Nanobody substitutions against a cyanobacterial DUF433 protein

The surface that this nanobody covered on its target, a DUF433 domain-containing protein from Cyanophyceae, combined polar loops with a helical face where charged side chains lay beside tyrosine and leucine. All structures and outcomes here were computed predictions, and none was measured.

Target sequence: MSQAVVNIGSLITTSPDLQSGRPIIAGTGTSVRRIVTLYKQGDSADKIVADKPYLTLAQVHAALAYYYANQQIIDQDLEAEATEYERLASQLS

Starting nanobody: QVQLVESGGGLVQPGGSLRLSCAASGFTFSNYFMTWVRQAPGKGPEWIAVIRPDGLSVRTDSTKGRFTISRDNAKNTLYLQMTSLKPEDTALYYCAKLSPRGPRFFPDYRGPGTQVTVSS

Predicted starting complex, target first:
Amino acid sequence: MSQAVVNIGSLITTSPDLQSGRPIIAGTGTSVRRIVTLYKQGDSADKIVADKPYLTLAQVHAALAYYYANQQIIDQDLEAEATEYERLASQLS
Amino acid sequence: QVQLVESGGGLVQPGGSLRLSCAASGFTFSNYFMTWVRQAPGKGPEWIAVIRPDGLSVRTDSTKGRFTISRDNAKNTLYLQMTSLKPEDTALYYCAKLSPRGPRFFPDYRGPGTQVTVSS
């Protein structure tokens, strides 16, 4: 049995019904934002896959590549999330 | 179908401890911020704590460090460990899923709650 060549672009998808249209790893519920957050916290792609064994290294690296190709939009979304978390933290204090 | 079901409440003596659980289904639990909220009779809802997907959390000062939120993403379960319980902690405790709407998070689904009653 032969495997088809994987289109790297097809590993990432969007849908209005999933994560409010935010990009996800296709066939999973794992968002590009989640992968980027873990990576920026110091987790290697290998560690991410070890912690999430339903993901492949190809999928994780596709998410990171997608991030670097769309960095401004995704960074703005991550910043908004962080700002809202800090606002909630202040409200609880 | 998003579903949140709390358990672990009950009657407990002052100074006692309880661990509340919130079983989640119908969404990718590990992607969402979660919160515990309590509501005592005749009072408005009070947010107890918020936890990120990675486990980093903040909690209200009003419980003076006695309550700890945690999560197990492999089991799709949210927890609230309560210690040194006092009568003023008597309330309905419920969990909620926080979803982004523009720059803000909103609780779009909550569970029915579990009653905690602290009395002698």

Numbering runs sequentially along each chain and follows no antibody scheme. Each mutant was compared with the baseline, the best design up to that point, and its substitutions were carried forward only if it ranked higher.

V50T changed a binder CDR2 valine that grazed target L88 and L92. After this substitution, predicted affinity was far lower. The mutant had no reliable pose, but a hydroxyl plausibly sat poorly beside the leucines.

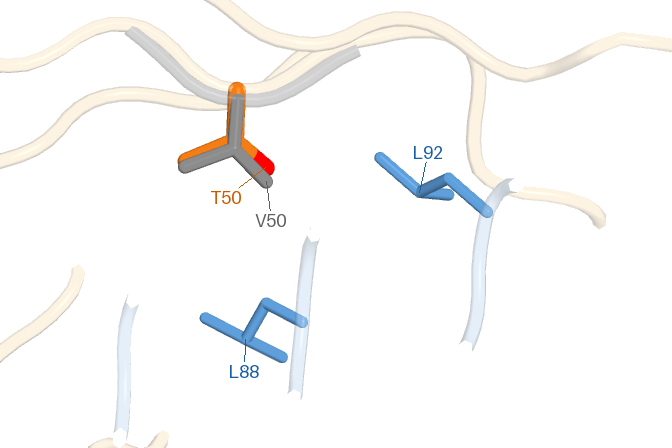
V50T overlaid on the baseline pose, with the old side chain gray, the new one orange and target L88 and L92 blue. The close-ups each come from a single predicted structure, whose polar contacts are dashed; only those that persist from model to model count as bonds in the text.

V58A shortened a CDR2 valine that rested against target Y85 and A89. Versus the baseline, this mutant was predicted to be much the weaker binder. Its placement was uncertain, though alanine may have offered too little nonpolar surface.

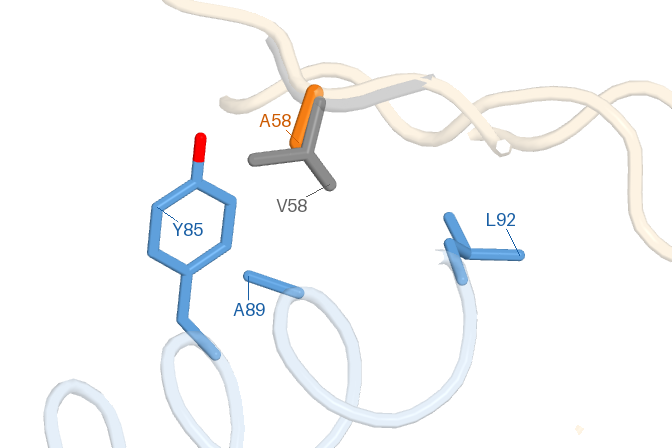
V58A on the baseline pose, with target Y85, A89 and L92.

Y32R replaced a CDR1 tyrosine in slight contact with target Q19. Its computed effect was to reduce binding greatly. No dependable complex emerged, and the ring may have been supporting the binder's own loops.

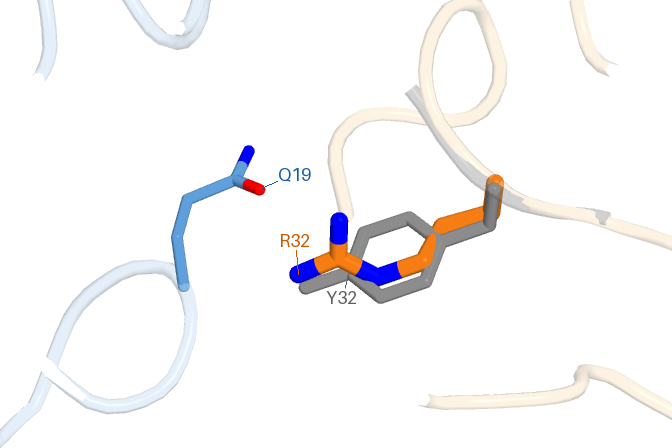
Y32R on the baseline pose, with target Q19.

S30T and V50I came together, at a CDR1 serine that brushed target R34 and K52 and at the valine near target L88 and L92. When introduced, the pair impaired predicted binding. The pose was unresolved, and although either added methyl group could have caused crowding, neither was tested alone.

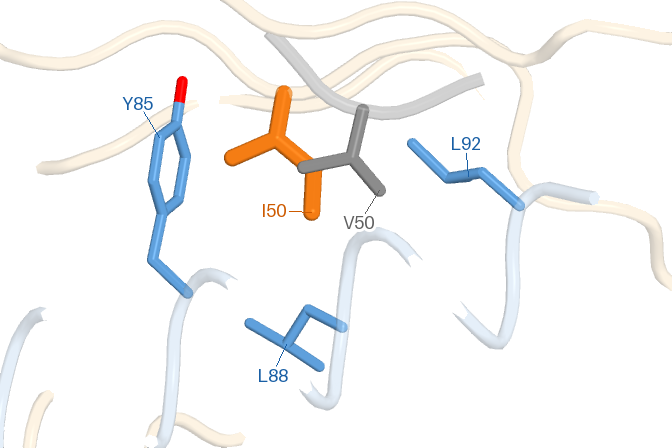
V50I with target Y85, L88 and L92.

S57W enlarged a CDR2 serine that only just reached target Y85. As a result, much of the predicted affinity was lost. The new contacts could not be assigned, but there may have been no room for an indole.

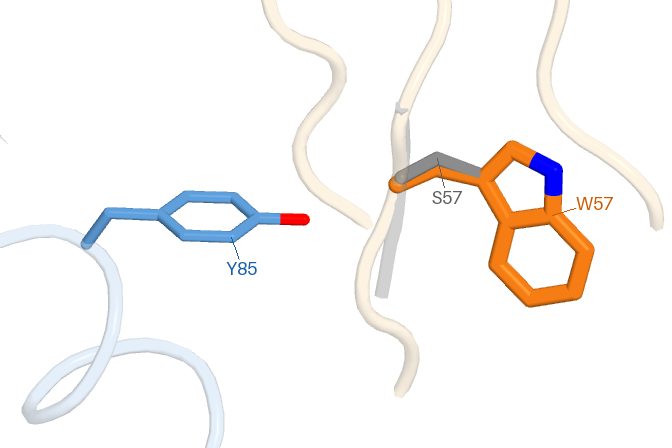
S57W on the baseline pose, with target Y85.

T28K and P103W replaced a CDR1 threonine lying against target G29 and a CDR3 proline that skimmed target A80 and E84. After both substitutions, modelled affinity was far lower. With no trustworthy pose, the added charge could not be separated from a possible change in CDR3 shape.

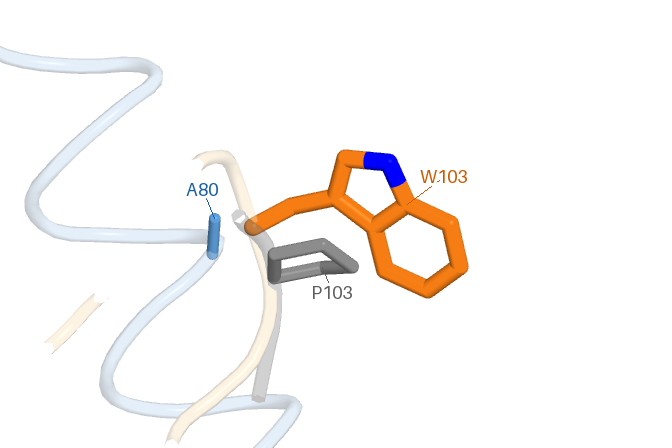
P103W with target A80.

L56T and P103Y altered a CDR2 leucine leaning on target Y85 and the same proline near target A80 and E84. Against the baseline, the mutant was expected to bind far more weakly. Its geometry stayed uncertain, and lost nonpolar contact, a looser CDR3 or both could have been responsible.

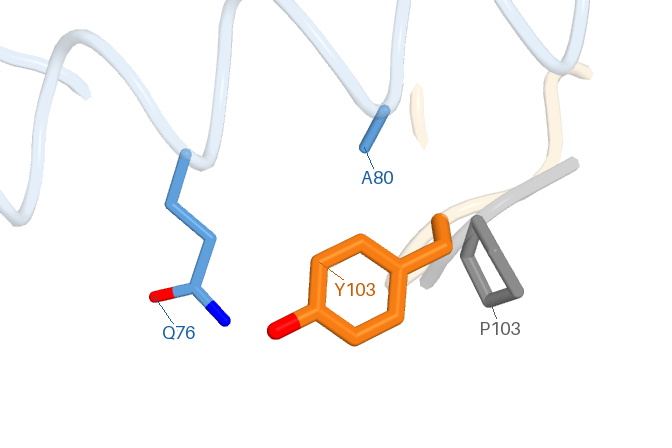
P103Y with target Q76 and A80.

R52V exchanged a CDR2 arginine that lay against target Y85. The predicted effect was a large reduction in binding. No pose was convincing, but valine was perhaps too short to cover the tyrosine ring.

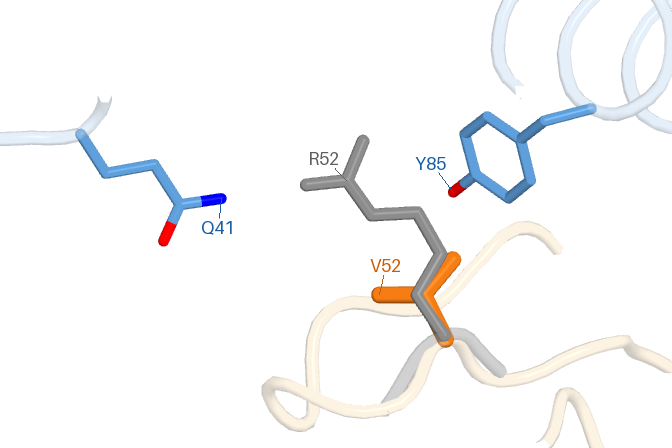
R52V on the baseline pose, with target Q41 and Y85.

R104Y replaced a CDR3 arginine that touched target E84 and the like-charged R87. In this binder, the substitution severely impaired modelled binding. The mutant could not be placed reliably, and attraction to target E84 may have mattered more than repulsion from R87.

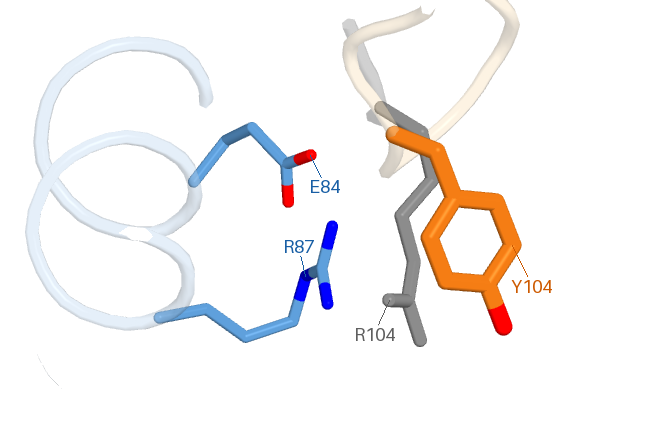
R104Y on the baseline pose, with target E84 and R87.

F33I and V50A changed a CDR1 phenylalanine set against target E81 and Y85 and the valine bordering target L88 and L92. As a result, predicted affinity fell steeply. No clear pose was found, and either smaller side chain might have left a gap against the helix.

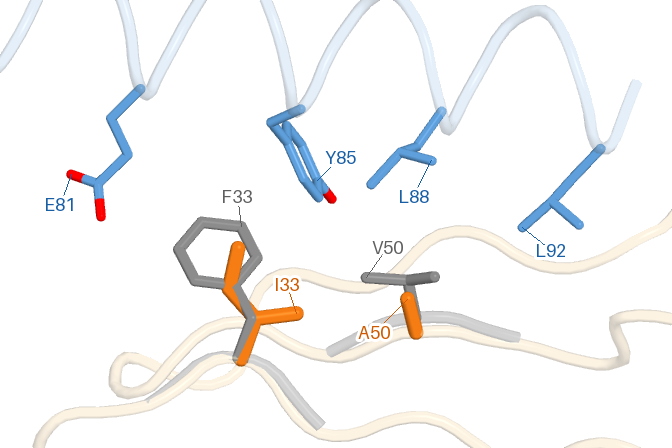
F33I and V50A on the baseline pose, with target E81, Y85, L88 and L92.

T28N altered only the CDR1 threonine on target G29. After the substitution, computed affinity was lower. The contacts were undetermined, though threonine's compact, branched shape may have fitted that loop better.

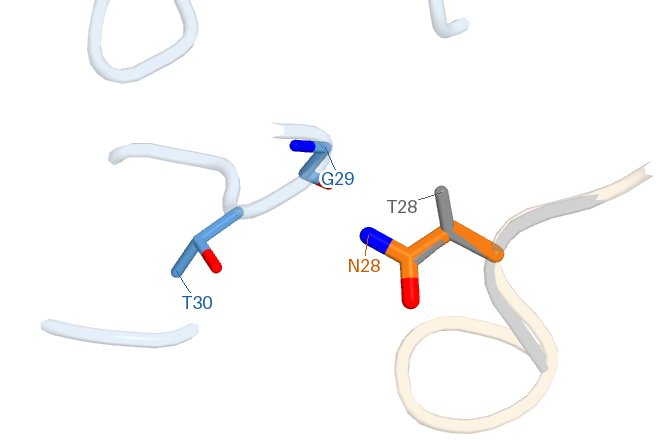
T28N on the baseline pose, with target G29 and T30.

P53E and P103N replaced a CDR2 proline that grazed target R34 and the CDR3 proline beside target A80 and E84. Versus the baseline, this was predicted to be the weaker binder. It had no dependable pose to explain why. Every mutant lacking binder P103 had fared worse, hinting at a role in loop shape, but each carried another substitution.

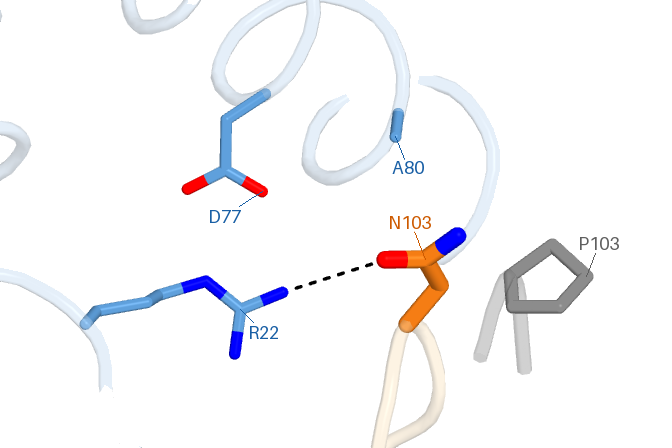
P103N with target R22, D77 and A80.

R59Y changed a CDR2 arginine in marginal contact with target L92. Its modelled effect was to reduce binding sharply. The new arrangement was uncertain, and so slight an original contact did not explain the loss.

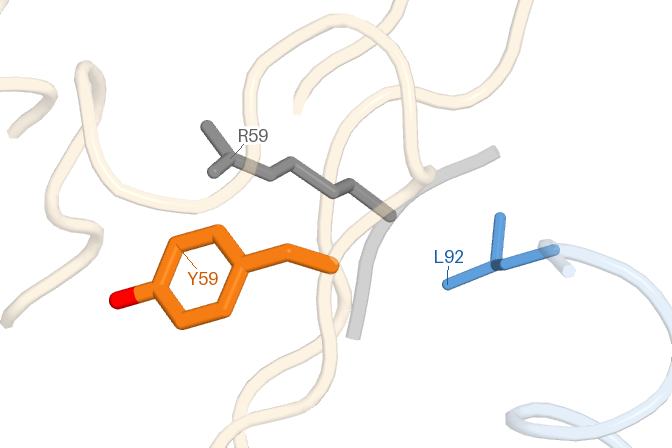
R59Y with target L92.

R52T put a small polar residue in place of the CDR2 arginine on target Y85. Once introduced, it greatly impaired predicted binding. The pose was unsettled, but threonine, like valine, probably lacked the reach or the charge.

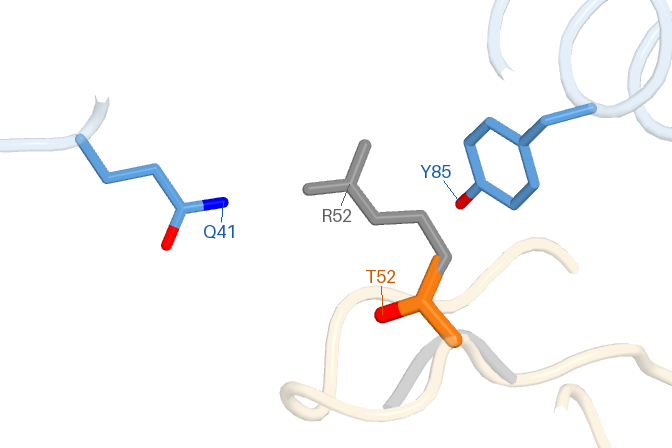
R52T on the baseline pose, with target Q41 and Y85.

R52F offered target Y85 an aromatic neighbour instead of that arginine. As a result, a great deal of computed affinity was lost. No credible complex formed, suggesting that bulk alone could not replace arginine.

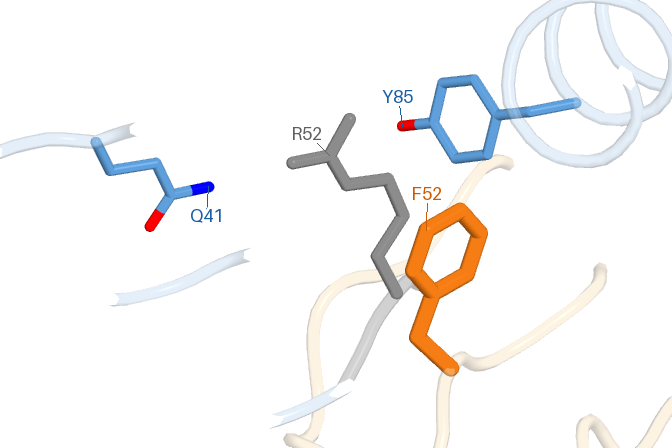
R52F with target Q41 and Y85.

R52L swapped the same arginine beside target Y85 for leucine. Afterwards, predicted affinity was far lower. Again no pose was reliable. All four replacements had removed a long, positively charged side chain, which may have engaged the tyrosine through a cation–π interaction.

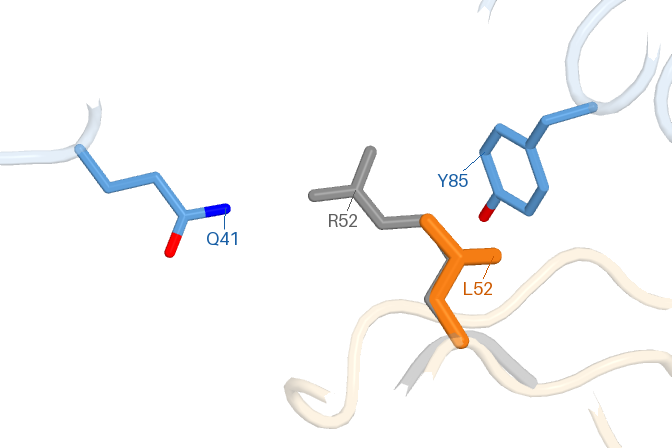
R52L on the baseline pose, with target Q41 and Y85.

N31D changed a CDR1 asparagine that touched target Q19 and hydrogen-bonded to the backbone of target G29. Compared with the baseline, the mutant was predicted to be the stronger binder, and it became the new baseline. Binder D31 formed a salt bridge with target K52, hydrogen-bonded to T30 and lay against T30 and R34. Binder S30 gained hydrogen bonds to target K52 and Y54, and binder P100 met target Q19. Aspartate is nearly the same shape as asparagine, so the benefit probably came from placing a negative charge beside basic residues.

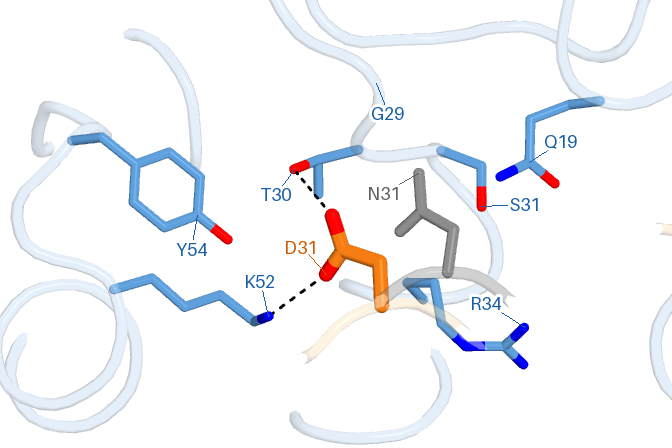
N31D with target Q19, G29, T30, R34 and K52.

P53W and D54E changed adjacent CDR2 residues, of which the proline now rested on target R34 and the aspartate hydrogen-bonded to target Q41. When introduced together, they greatly improved predicted binding, and both joined N31D in the baseline. Binder W53 spread across target R34, T37 and L38, while binder E54 gave up the Q41 bond and only brushed L38. The backbone of binder D31 gained a hydrogen bond to target R34, and binder S30 lost its bond to target Y54. Burial of the broad indole against the helix seemed the likeliest reason, although no mutant isolated it.

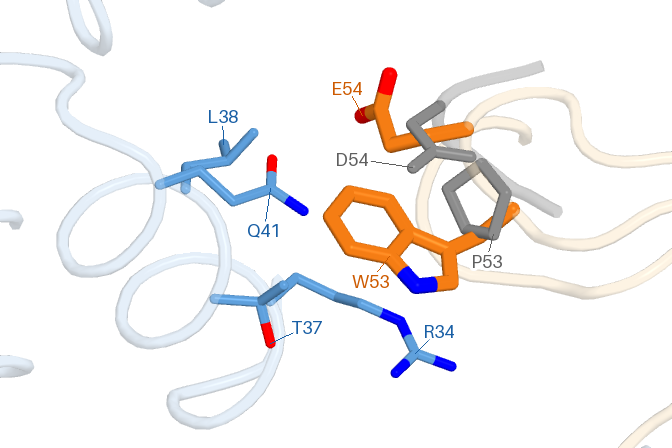
P53W and D54E with target R34, T37, L38 and Q41.

P100F replaced a CDR3 proline that contacted target Q19 and R22 and hydrogen-bonded through its backbone to target S20. The computed effect was to improve binding, and the substitution was kept. Binder F100 lay against target A80, E81 and E84, with its backbone bonded to target R22. Backbone hydrogen bonds from binder G102 to target R22 and from binder F105 to target E84 disappeared, as did the packing of binder R104 against E84. The ring's contact with the helix apparently outweighed those losses.

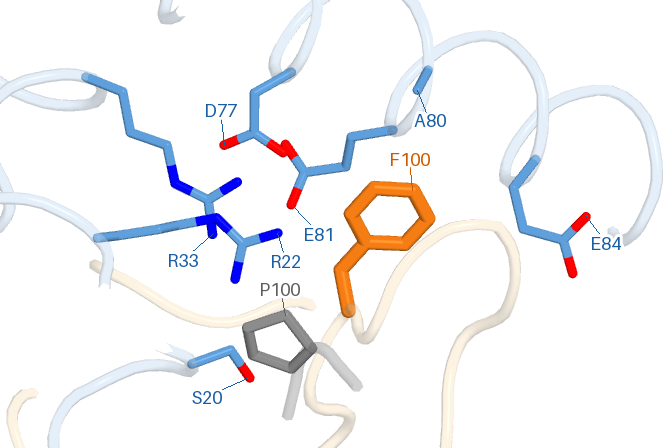
P100F with target S20, R22, A80, E81 and E84.

The best design overall carried N31D, P53W, D54E and P100F. It was predicted to bind far better than the starting nanobody, with a confidently modelled interface.

Final nanobody: QVQLVESGGGLVQPGGSLRLSCAASGFTFSDYFMTWVRQAPGKGPEWIAVIRWEGLSVRTDSTKGRFTISRDNAKNTLYLQMTSLKPEDTALYYCAKLSFRGPRFFPDYRGPGTQVTVSS

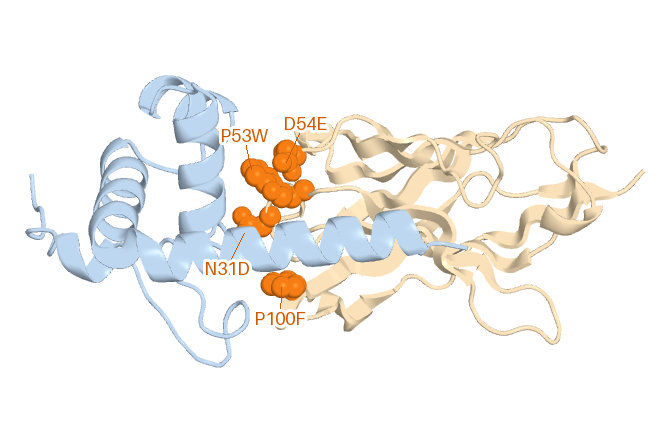
The whole final complex, with the target pale blue, the binder pale orange and the side chains that differ from the start as orange spheres.

Taken together, the predictions favored a binder that covered the target from E81 to L92 with aromatic and nonpolar side chains, here F33, W47, V50, F100 and F105. They also favored arginine at binder position 52, against target Y85, and at 104, where it formed a salt bridge with target E84 in the final design. Near target R34 and K52, they preferred a small acidic residue at binder position 31. Tryptophan at binder position 53, tested only alongside E54, suited the helical patch of target R34, T37 and L38.

The predictions disfavored uncharged replacements for binder R52, R59 and R104, as well as threonine at 50, alanine at 58, tryptophan at 57, arginine at 32 and asparagine at 28. Replacing binder P103 also looked risky, though only paired substitutions tested it. Several of these residues had scarcely contacted the target, so a light contact was no sign that a position was free to change.